# Study Guide: Designing a Binder for the IS402-like Domain-Containing Protein of Lysobacter enzymogenes

Target, insertion element IS402-like domain-containing protein: MNDADATRVWMRDEEWAAIRSVASEIVLLRAVHDGNDRRFVNAALSVMVGNCYWMSLPPEQFGDWKSNRSRNDRWIERGVWAHLVERGAVAEEWSRKIAERSDRHRRQKQRRATRRRVKLLDDDRWE

Starting design of the binder: MSEAQIERLLELMRRFFARMGQPEAYRRESRRFLAGLRDGDDDAVDDLLAAMQAARRAAGKEPAPVFIPRDGRTADYLIALFERLLRE

Predicted starting complex, target first:
Amino acid sequence: MNDADATRVWMRDEEWAAIRSVASEIVLLRAVHDGNDRRFVNAALSVMVGNCYWMSLPPEQFGDWKSNRSRNDRWIERGVWAHLVERGAVAEEWSRKIAERSDRHRRQKQRRATRRRVKLLDDDRWE
Amino acid sequence: MSEAQIERLLELMRRFFARMGQPEAYRRESRRFLAGLRDGDDDAVDDLLAAMQAARRAAGKEPAPVFIPRDGRTADYLIALFERLLRE
Repeated sequence: MNDADATRVWMRDEEWAAIRSVASEIVLLRAVHDGNDRRFVNAALSVMVGNCYWMSLPPEQFGDWKSNRSRNDRWIERGVWAHLVERGAVAEEWSRKIAERSDRHRRQKQRRATRRRVKLLDDDRWE
Repeated sequence: MSEAQIERLLELMRRFFARMGQPEAYRRESRRFLAGLRDGDDDAVDDLLAAMQAARRAAGKEPAPVFIPRDGRTADYLIALFERLLRE
């Protein structure tokens, strides 16, 4: 049995409806894109809550992983996930993991900017 | 991830990028991966996997199938992946 299925998150219809309703207060979610938007949120939850790496999510079921990661970065940075947590639009057991992942993202983005300035010159012993 | 696992993975990465015709990419990608591990960067593994797929694509190869759960065995999975890719 493939353990990837056990770590993936598949929202129930009512879970998606709650998230869509509250997220649409901050980001544009058009009805014509509902299926793609839902696949994106399933992917983001799988990564943030379900212990998946982005590339492990099959694109037939979740969409393009690189696009989904970029979109989720923007959702974190614009406060969409924080808003969903504050409004109770996501399950409480998901909320802690979403908040922790969002906080790590901000710190990691700052660290990456610092590492780009400390390029190849500081670690010559790695051949 | 243990020091021994890191050393093994880095050697496999070096051989992989050389075989894909991009030996200089090893230095850049290993440094990025190690910095990400040091900082607990949630993207470190996905960025390594993306670099692997990009190198394969540049060499005219199909995307490699990848499943790596985020659990305490990530290093073992990455080592096994690169060992498999080097056997192709």

Every structure and every verdict below is computed; nothing has been measured in a laboratory.

1. Could you say whether aspartate 41 to serine with aspartate 43 to proline, made together on the starting design, is a favourable change for binding the target? Prediction: No, unfavourable, and by a wide margin, so the starting design remains the best design so far. Asp41, in a loop, packs on target Gln108 and forms a salt bridge with target Arg112. Asp43, in helix 3, forms salt bridges with target Arg69 and Arg112. The mutant has no reliable modelled placement, so its contacts can't be read. Both swaps remove a negative charge facing arginines, which may be the reason, but the pair can't be separated.

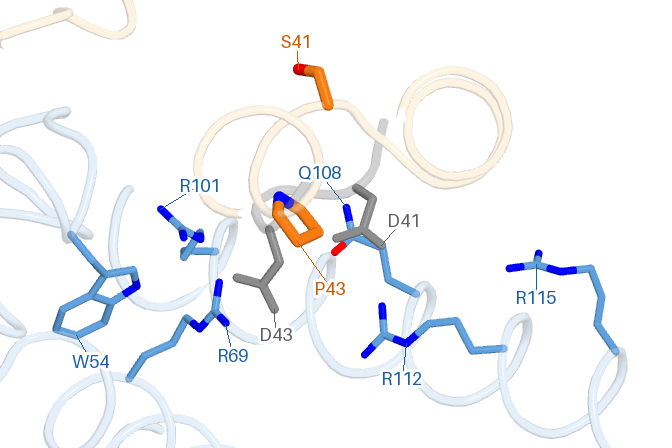
Aspartate 43 to proline and aspartate 41 to serine, old side chains gray and new ones orange, with target residues including Arg69, Gln108, Arg112 and Arg115 in blue. Each close-up shows one of several predicted models, with close polar atoms joined by dashes; some don't hold up in repeat predictions, and the text doesn't count them.

2. Choose one label for aspartate 43 to asparagine: beneficial, detrimental or neutral. Prediction: Detrimental, plainly though not drastically; the swap is dropped. Asp43 packs on target Arg69 and pairs with Arg69 and Arg112, although it also sits near the like-charged target Asp73. Asn43 still packs on Arg69 but has no salt bridge. Asparagine is about the same size without the charge, so the lost pairing with the arginines probably costs more than the relief near Asp73 returns.

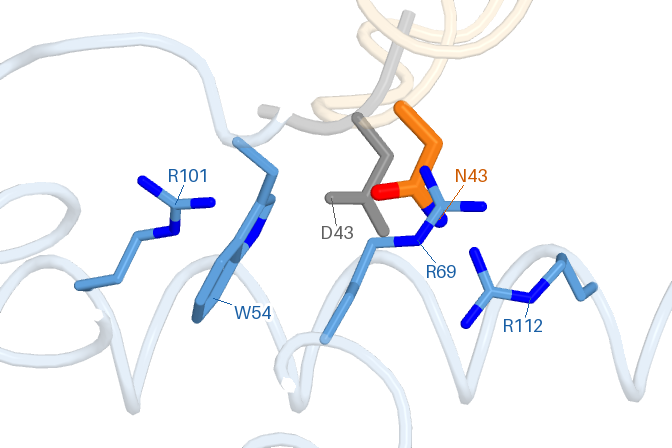
Aspartate 43 to asparagine, with target Trp54, Arg69, Arg101 and Arg112.

3. Is the mutant with tyrosine 26 to histidine and aspartate 46 to valine bad news for the binding of the binder? Prediction: Yes, it's bad news, and severe; neither swap is kept. Tyr26, in helix 2, has no steady contact with the target. Asp46, in helix 3, packs on target Tyr53 and Trp54, and its side chain hydrogen-bonds to the backbone of Trp54 and Met55. The model finds no dependable pose for the mutant. Valine can't form those hydrogen bonds, a likely contributor, but histidine 26 can't be cleared of blame.

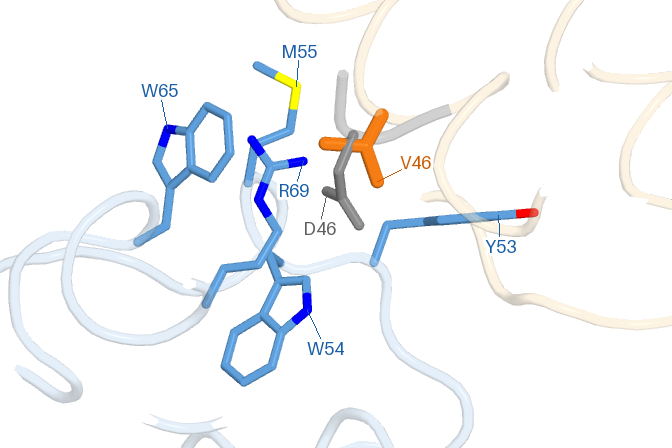
Aspartate 46 to valine, with target Tyr53, Trp54, Met55, Trp65 and Arg69.

4. Would you call arginine 31 to aspartate plus aspartate 42 to tyrosine a favourable change for binding the target? Prediction: No, strongly unfavourable, and the design stays as it was. Arg31, in helix 2, makes no steady contact. Asp42, in the loop before helix 3, packs on target Arg101 and Arg104 and forms salt bridges with both. No trustworthy arrangement is modelled for the mutant. Tyrosine has no negative charge to offer the two arginines, which may explain the drop, though the swaps were only tried together.

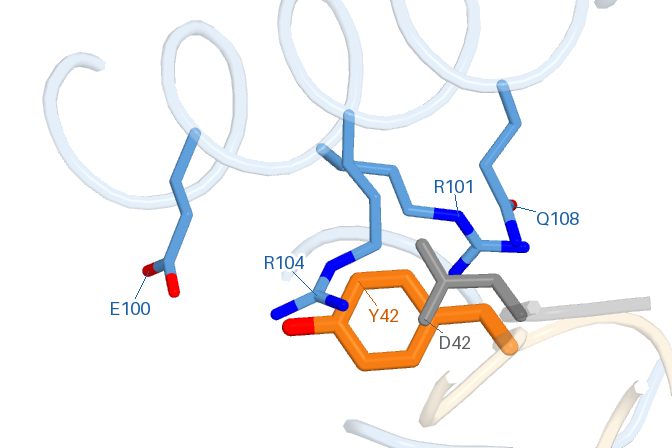
Aspartate 42 to tyrosine, with target Glu100, Arg101, Arg104 and Gln108.

5. Which label fits aspartate 43 to tyrosine: beneficial, detrimental or neutral? Prediction: Beneficial, by a large margin; this mutant becomes the best design so far. Asp43's salt bridges with target Arg69 and Arg112 go, but Tyr43 packs on Arg69, Asp73 and Arg112 and hydrogen-bonds to Asp73. Nearby, Asp42 gains a hydrogen bond to target Gln108 and loses its packing on Arg104. The likely reason is that a large, uncharged aromatic side chain covers this mixed-charge patch, which the smaller asparagine could not.

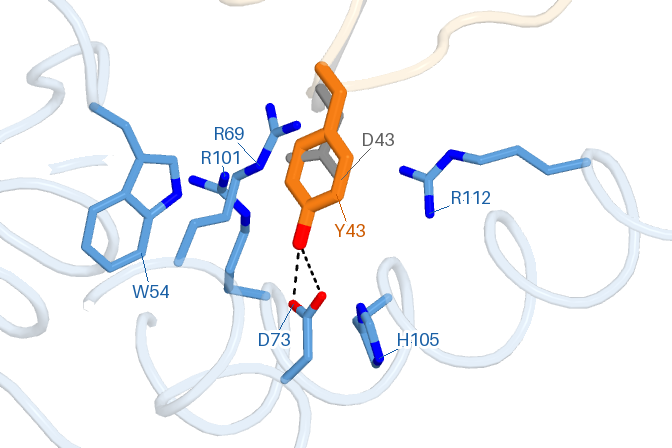
Aspartate 43 to tyrosine, with target Trp54, Arg69, Asp73, Arg101, His105 and Arg112.

6. May I ask whether phenylalanine 67 to asparagine is bad news for the binding of the binder? Prediction: Yes, very bad news; Phe67 stays. In the best design so far this loop residue only grazes target Arg8 and Ser56, and Asn67 holds no steady contact at all. Asp42 also stops packing on target Arg101. Asparagine is smaller and polar, so it probably covers this edge less well, yet such light contacts don't fully explain so large a fall.

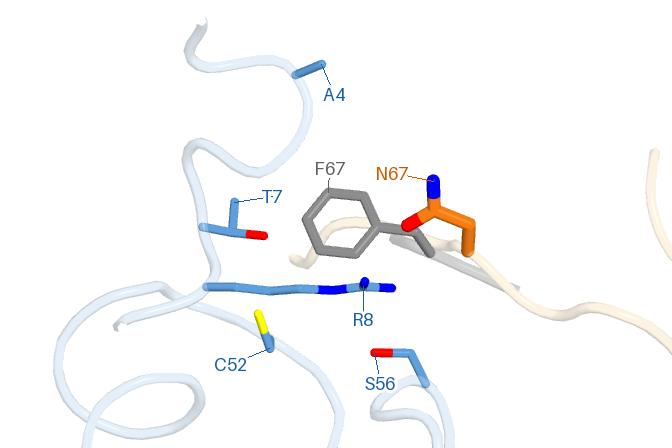
Phenylalanine 67 to asparagine, with target Ala4, Thr7, Arg8, Cys52 and Ser56.

7. Could you say whether valine 66 to proline is a favourable change for binding the target? Prediction: Neutral, neither favourable nor harmful; Val66 is retained. This loop residue lightly touches target Ser56. Pro66 lightly touches Met55, Ser56, Pro58 and Pro59, while the whole pose shifts. Asp39 loses its backbone hydrogen bond to target Arg111 and Arg70 loses its own to Asn51, but Arg70 also moves away from the like-charged Arg101. These gains and losses may roughly cancel.

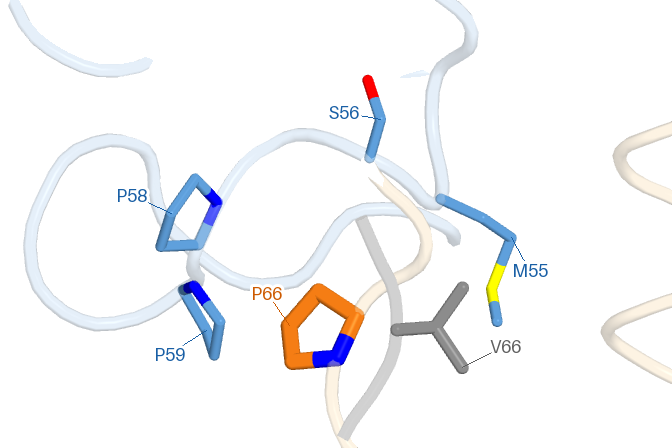
Valine 66 to proline, the old binder laid onto the new pose, with target Met55, Ser56, Pro58 and Pro59.

8. Pick a label for aspartate 39 to glutamate with aspartate 47 to glutamate: beneficial, detrimental or neutral. Prediction: Detrimental, and heavily so; both aspartates stay. Asp39, in helix 2, forms a salt bridge with target Arg115 and packs on Arg111 and Arg115. Glu39 keeps only Arg115 packing and a backbone hydrogen bond, now to Arg115. Glu47, in helix 3, keeps the salt bridge with target Arg69 and adds packing on Trp65. Asp41 and Asp42 lose contacts too. Glutamate's extra length may upset the fit, but the two swaps can't be told apart.

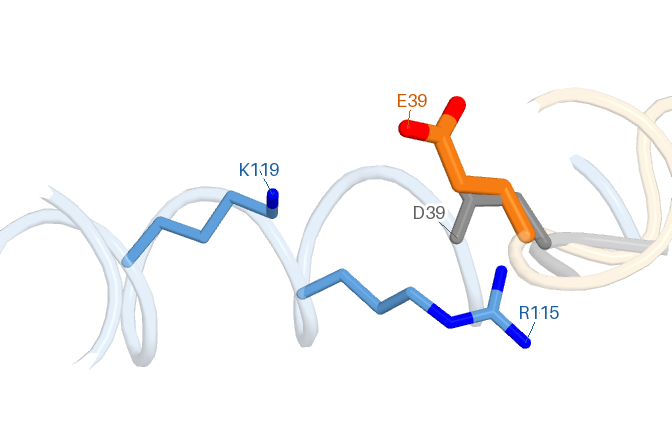
Aspartate 39 to glutamate, the old binder laid onto the new pose, with target Arg115 and Lys119.

9. Is arginine 38 to tryptophan bad news for the binding of the binder? Prediction: Yes, it's seriously bad news, and the swap is not carried forward. Arg38, in helix 2, merely skims target Arg115, and Trp38 has no steady contact. Its neighbour Asp39 stops packing on target Arg111. These are small changes beside a large predicted drop, and the contacts leave most of it unexplained.

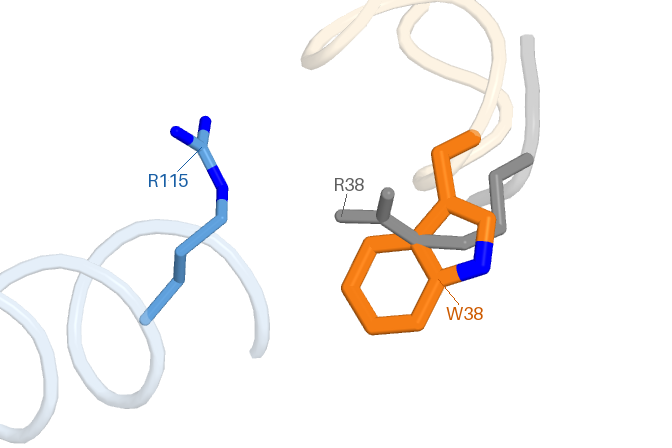
Arginine 38 to tryptophan, with target Arg115.

10. Would aspartate 39 to tryptophan be a favourable change for binding the target? Prediction: No, far from favourable; Asp39 remains. Trp39 still packs on target Arg115, but the salt bridge to it is gone, as are the backbone hydrogen bond to Arg111 and the packing there. Asp46 gains packing on target Trp65, while Asp42 loses packing on Arg101. A neutral side chain probably gives up too much attraction where the target is so rich in arginine.

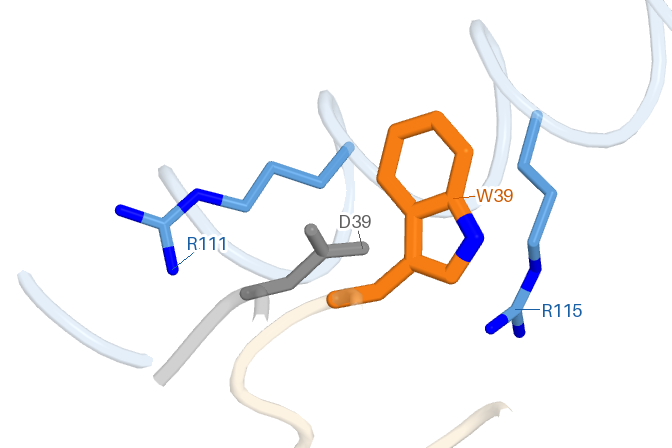
Aspartate 39 to tryptophan, with target Arg111 and Arg115.

11. Choose one label for tyrosine 43 to arginine: beneficial, detrimental or neutral. Prediction: Detrimental, by a wide margin; Tyr43 is kept. Arg43 still packs on target Arg69 and Arg112, but now as a like charge beside both, and it loses the packing and hydrogen bond to Asp73. Asp39 loses packing on target Arg111, while Asp46 gains some on Trp65. Repulsion between positive charges is the likely cause.

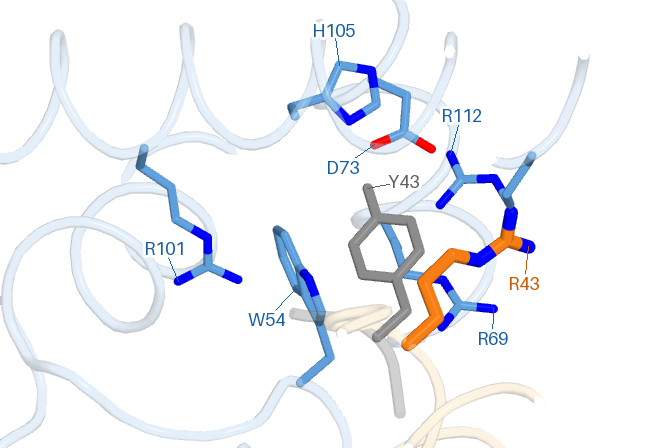
Tyrosine 43 to arginine, with target Trp54, Arg69, Asp73, Arg101, His105 and Arg112.

12. If you don't mind my asking, is aspartate 46 to tryptophan bad news for the binding of the binder? Prediction: Yes, very bad news, and Asp46 is left in place. Its side chain hydrogen-bonds to the backbone of target Trp54 and Met55 and packs on Tyr53 and Trp54. With Trp46 the model can't settle on a credible pose. Tryptophan is far bulkier and carries no charge, so it probably can't fill aspartate's role.

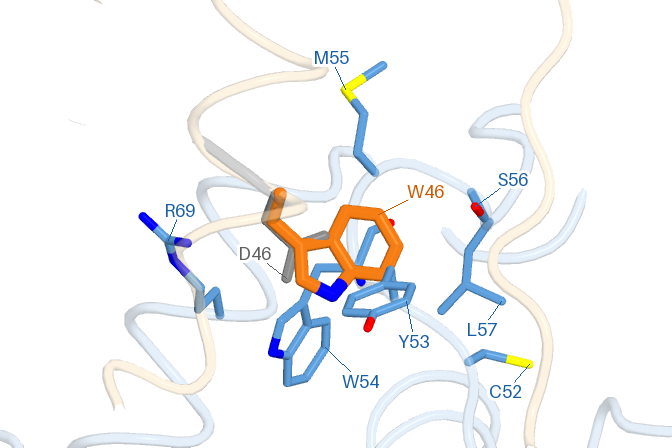
Aspartate 46 to tryptophan, the mutant laid onto the earlier design's pose, with target residues including Tyr53, Trp54, Met55 and Arg69.

13. Could you tell me whether isoleucine 68 to glutamate is a favourable change for binding the target? Prediction: No, strongly unfavourable; Ile68 stays. This loop residue packs on target Tyr53, and its backbone hydrogen-bonds to Ser56. Glu68 gives up both for packing and a salt bridge with target Arg8. The pose shifts, and Arg70 loses its contacts with Asn51. One new salt bridge apparently doesn't repay the loss of a nonpolar side chain against Tyr53.

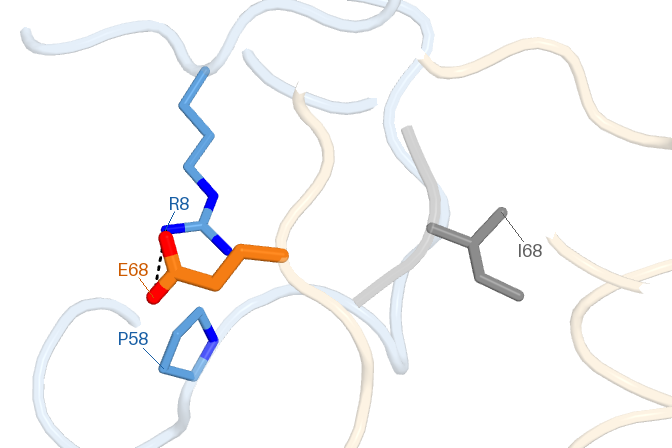
Isoleucine 68 to glutamate, the old binder laid onto the new pose, with target Arg8 and Pro58.

14. Which label suits tyrosine 43 to glycine: beneficial, detrimental or neutral? Prediction: Detrimental, again by a large margin, so Tyr43 stays. Tyr43 packs on target Arg69, Asp73 and Arg112 and hydrogen-bonds to Asp73. The mutant yields no pose worth trusting. Glycine has no side chain to make any of these contacts, which is probably the reason.

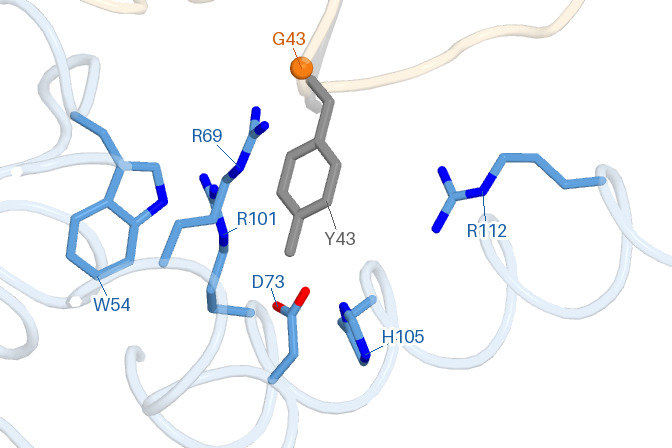
Tyrosine 43 to glycine, with target Trp54, Arg69, Asp73, Arg101, His105 and Arg112.

15. Is valine 66 to isoleucine bad news for the binding of the binder? Prediction: No, neither good nor bad; Val66 is retained. Val66 lightly touches target Ser56, and Ile66 does the same while also brushing Met55. Both side chains are nonpolar and similar in size, so little change is to be expected at such a lightly used position.

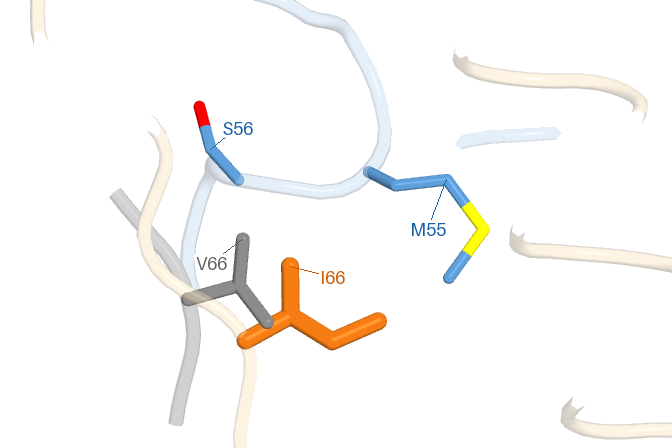
Valine 66 to isoleucine, with target Met55 and Ser56.

16. Would aspartate 46 to asparagine together with arginine 70 to leucine be a favourable change for binding the target? Prediction: No, deeply unfavourable; neither swap is adopted. Asp46 makes the side-chain hydrogen bonds to target Trp54 and Met55. Arg70, in a loop, packs on target Asn51 and Tyr53 and hydrogen-bonds to Asn51 through its backbone, despite sitting near the like-charged Arg101. No firm pose emerges for the mutant. Both swaps remove a charge, but which one matters more can't be said.

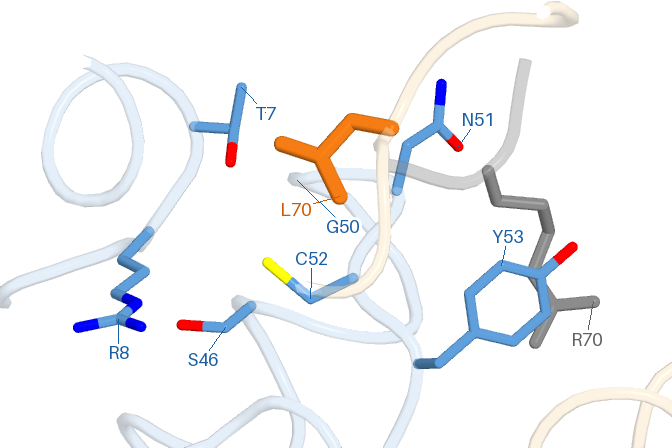
Arginine 70 to leucine, the mutant laid onto the earlier design's pose, with target residues including Arg8, Asn51, Cys52 and Tyr53.

17. Choose one label for glutamine 53 to asparagine with phenylalanine 67 to tyrosine: beneficial, detrimental or neutral. Prediction: Beneficial, a plain improvement; both swaps enter the best design so far. Asn53, in helix 3, packs on target Met55 just as Gln53 did, and Tyr67 grazes Arg8 and Ser56 just as Phe67 did. The one recorded gain is Asp46 packing on target Trp65. The contacts hardly explain the improvement, and neither swap can claim it alone.

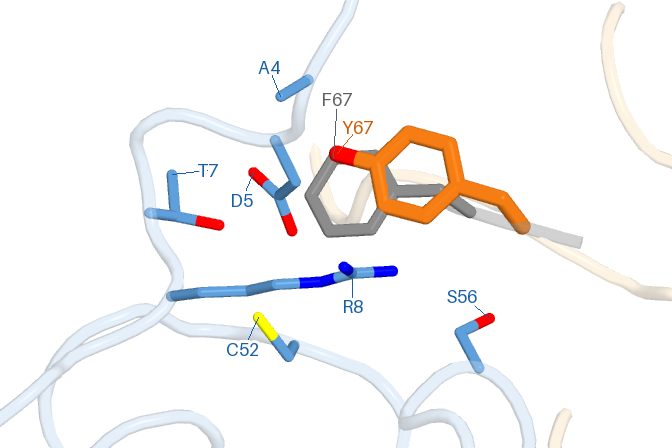
Phenylalanine 67 to tyrosine, with target Ala4, Asp5, Thr7, Arg8, Cys52 and Ser56.

18. May I ask whether tyrosine 67 to proline is bad news for the binding of the binder? Prediction: Yes, it's very bad news; Tyr67 stays. Pro67 touches target Ser56 only lightly and loses Arg8. Ile68 loses its backbone hydrogen bond to Ser56, and Asp46 its packing on Trp65. Proline lacks the aromatic ring, so it probably covers this edge poorly, as asparagine did.

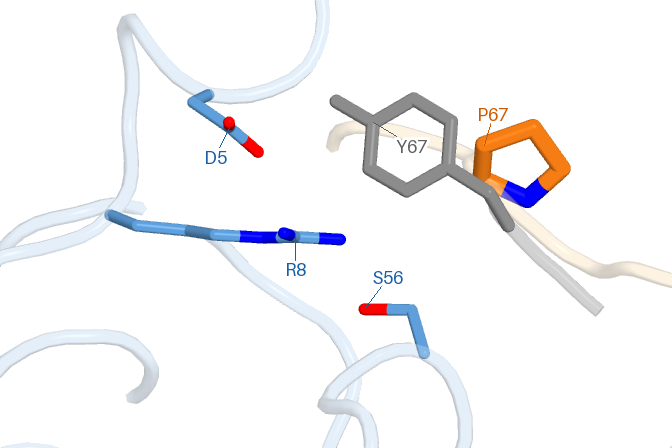
Tyrosine 67 to proline, with target Asp5, Arg8 and Ser56.

19. Could you say whether leucine 49 to tyrosine is a favourable change for binding the target? Prediction: Yes, favourable, a plain gain, and the swap is kept. Leu49, in helix 3, packs on target Met55; Tyr49 packs on Met55 and Trp65. Asp46 gains a salt bridge with target Arg69 and Ile68 gains packing on Met55, while Asn53 loses its own. The larger aromatic side chain probably helps by reaching Trp65 as well.

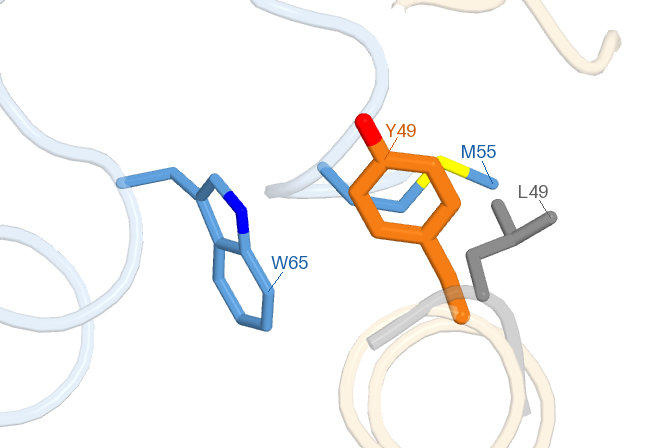
Leucine 49 to tyrosine, with target Met55 and Trp65.

The last mutant is the overall best. It carries tyrosine 43, tyrosine 49, asparagine 53 and tyrosine 67, and is predicted to bind far better than the starting design.

Final design: MSEAQIERLLELMRRFFARMGQPEAYRRESRRFLAGLRDGDDYAVDDLYAAMNAARRAAGKEPAPVYIPRDGRTADYLIALFERLLRE

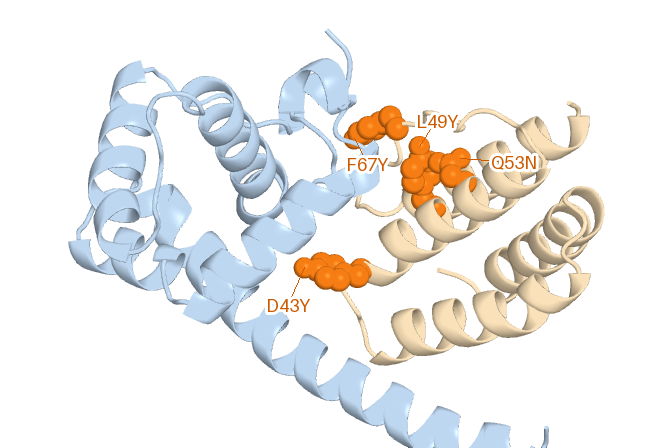
The whole final complex, target pale blue and binder pale orange, with the side chains that differ from the starting design as orange spheres.

What does this target want from a binder? The predictions favor acids facing its arginines. Asp39, Asp41, Asp42 and Asp47 form salt bridges there, and aspartate 39 to tryptophan alone is heavily penalized. The evidence for 41, 42 and 47 is weaker, because their swaps came in pairs. Asp46 should also stay: its side chain hydrogen-bonds to the target's backbone, and valine, asparagine and tryptophan all fare far worse, though only tryptophan was tried alone.

Position 43 is the exception among the acids. Tyrosine beats aspartate there, while asparagine, arginine and glycine all fall short. Position 49 favors tyrosine over leucine, against target Met55 and Trp65. Position 67 favors an aromatic; tyrosine's edge over phenylalanine is unproven, since it arrived with asparagine 53. Position 68 favors nonpolar isoleucine over glutamate, and position 66 tolerates valine, isoleucine or proline.

What the predictions advise against is positive charge at 43, lost acids near the arginines, and small or polar replacements at 67. Arg38 also seems best left alone, at least against tryptophan, for reasons the contacts don't reveal.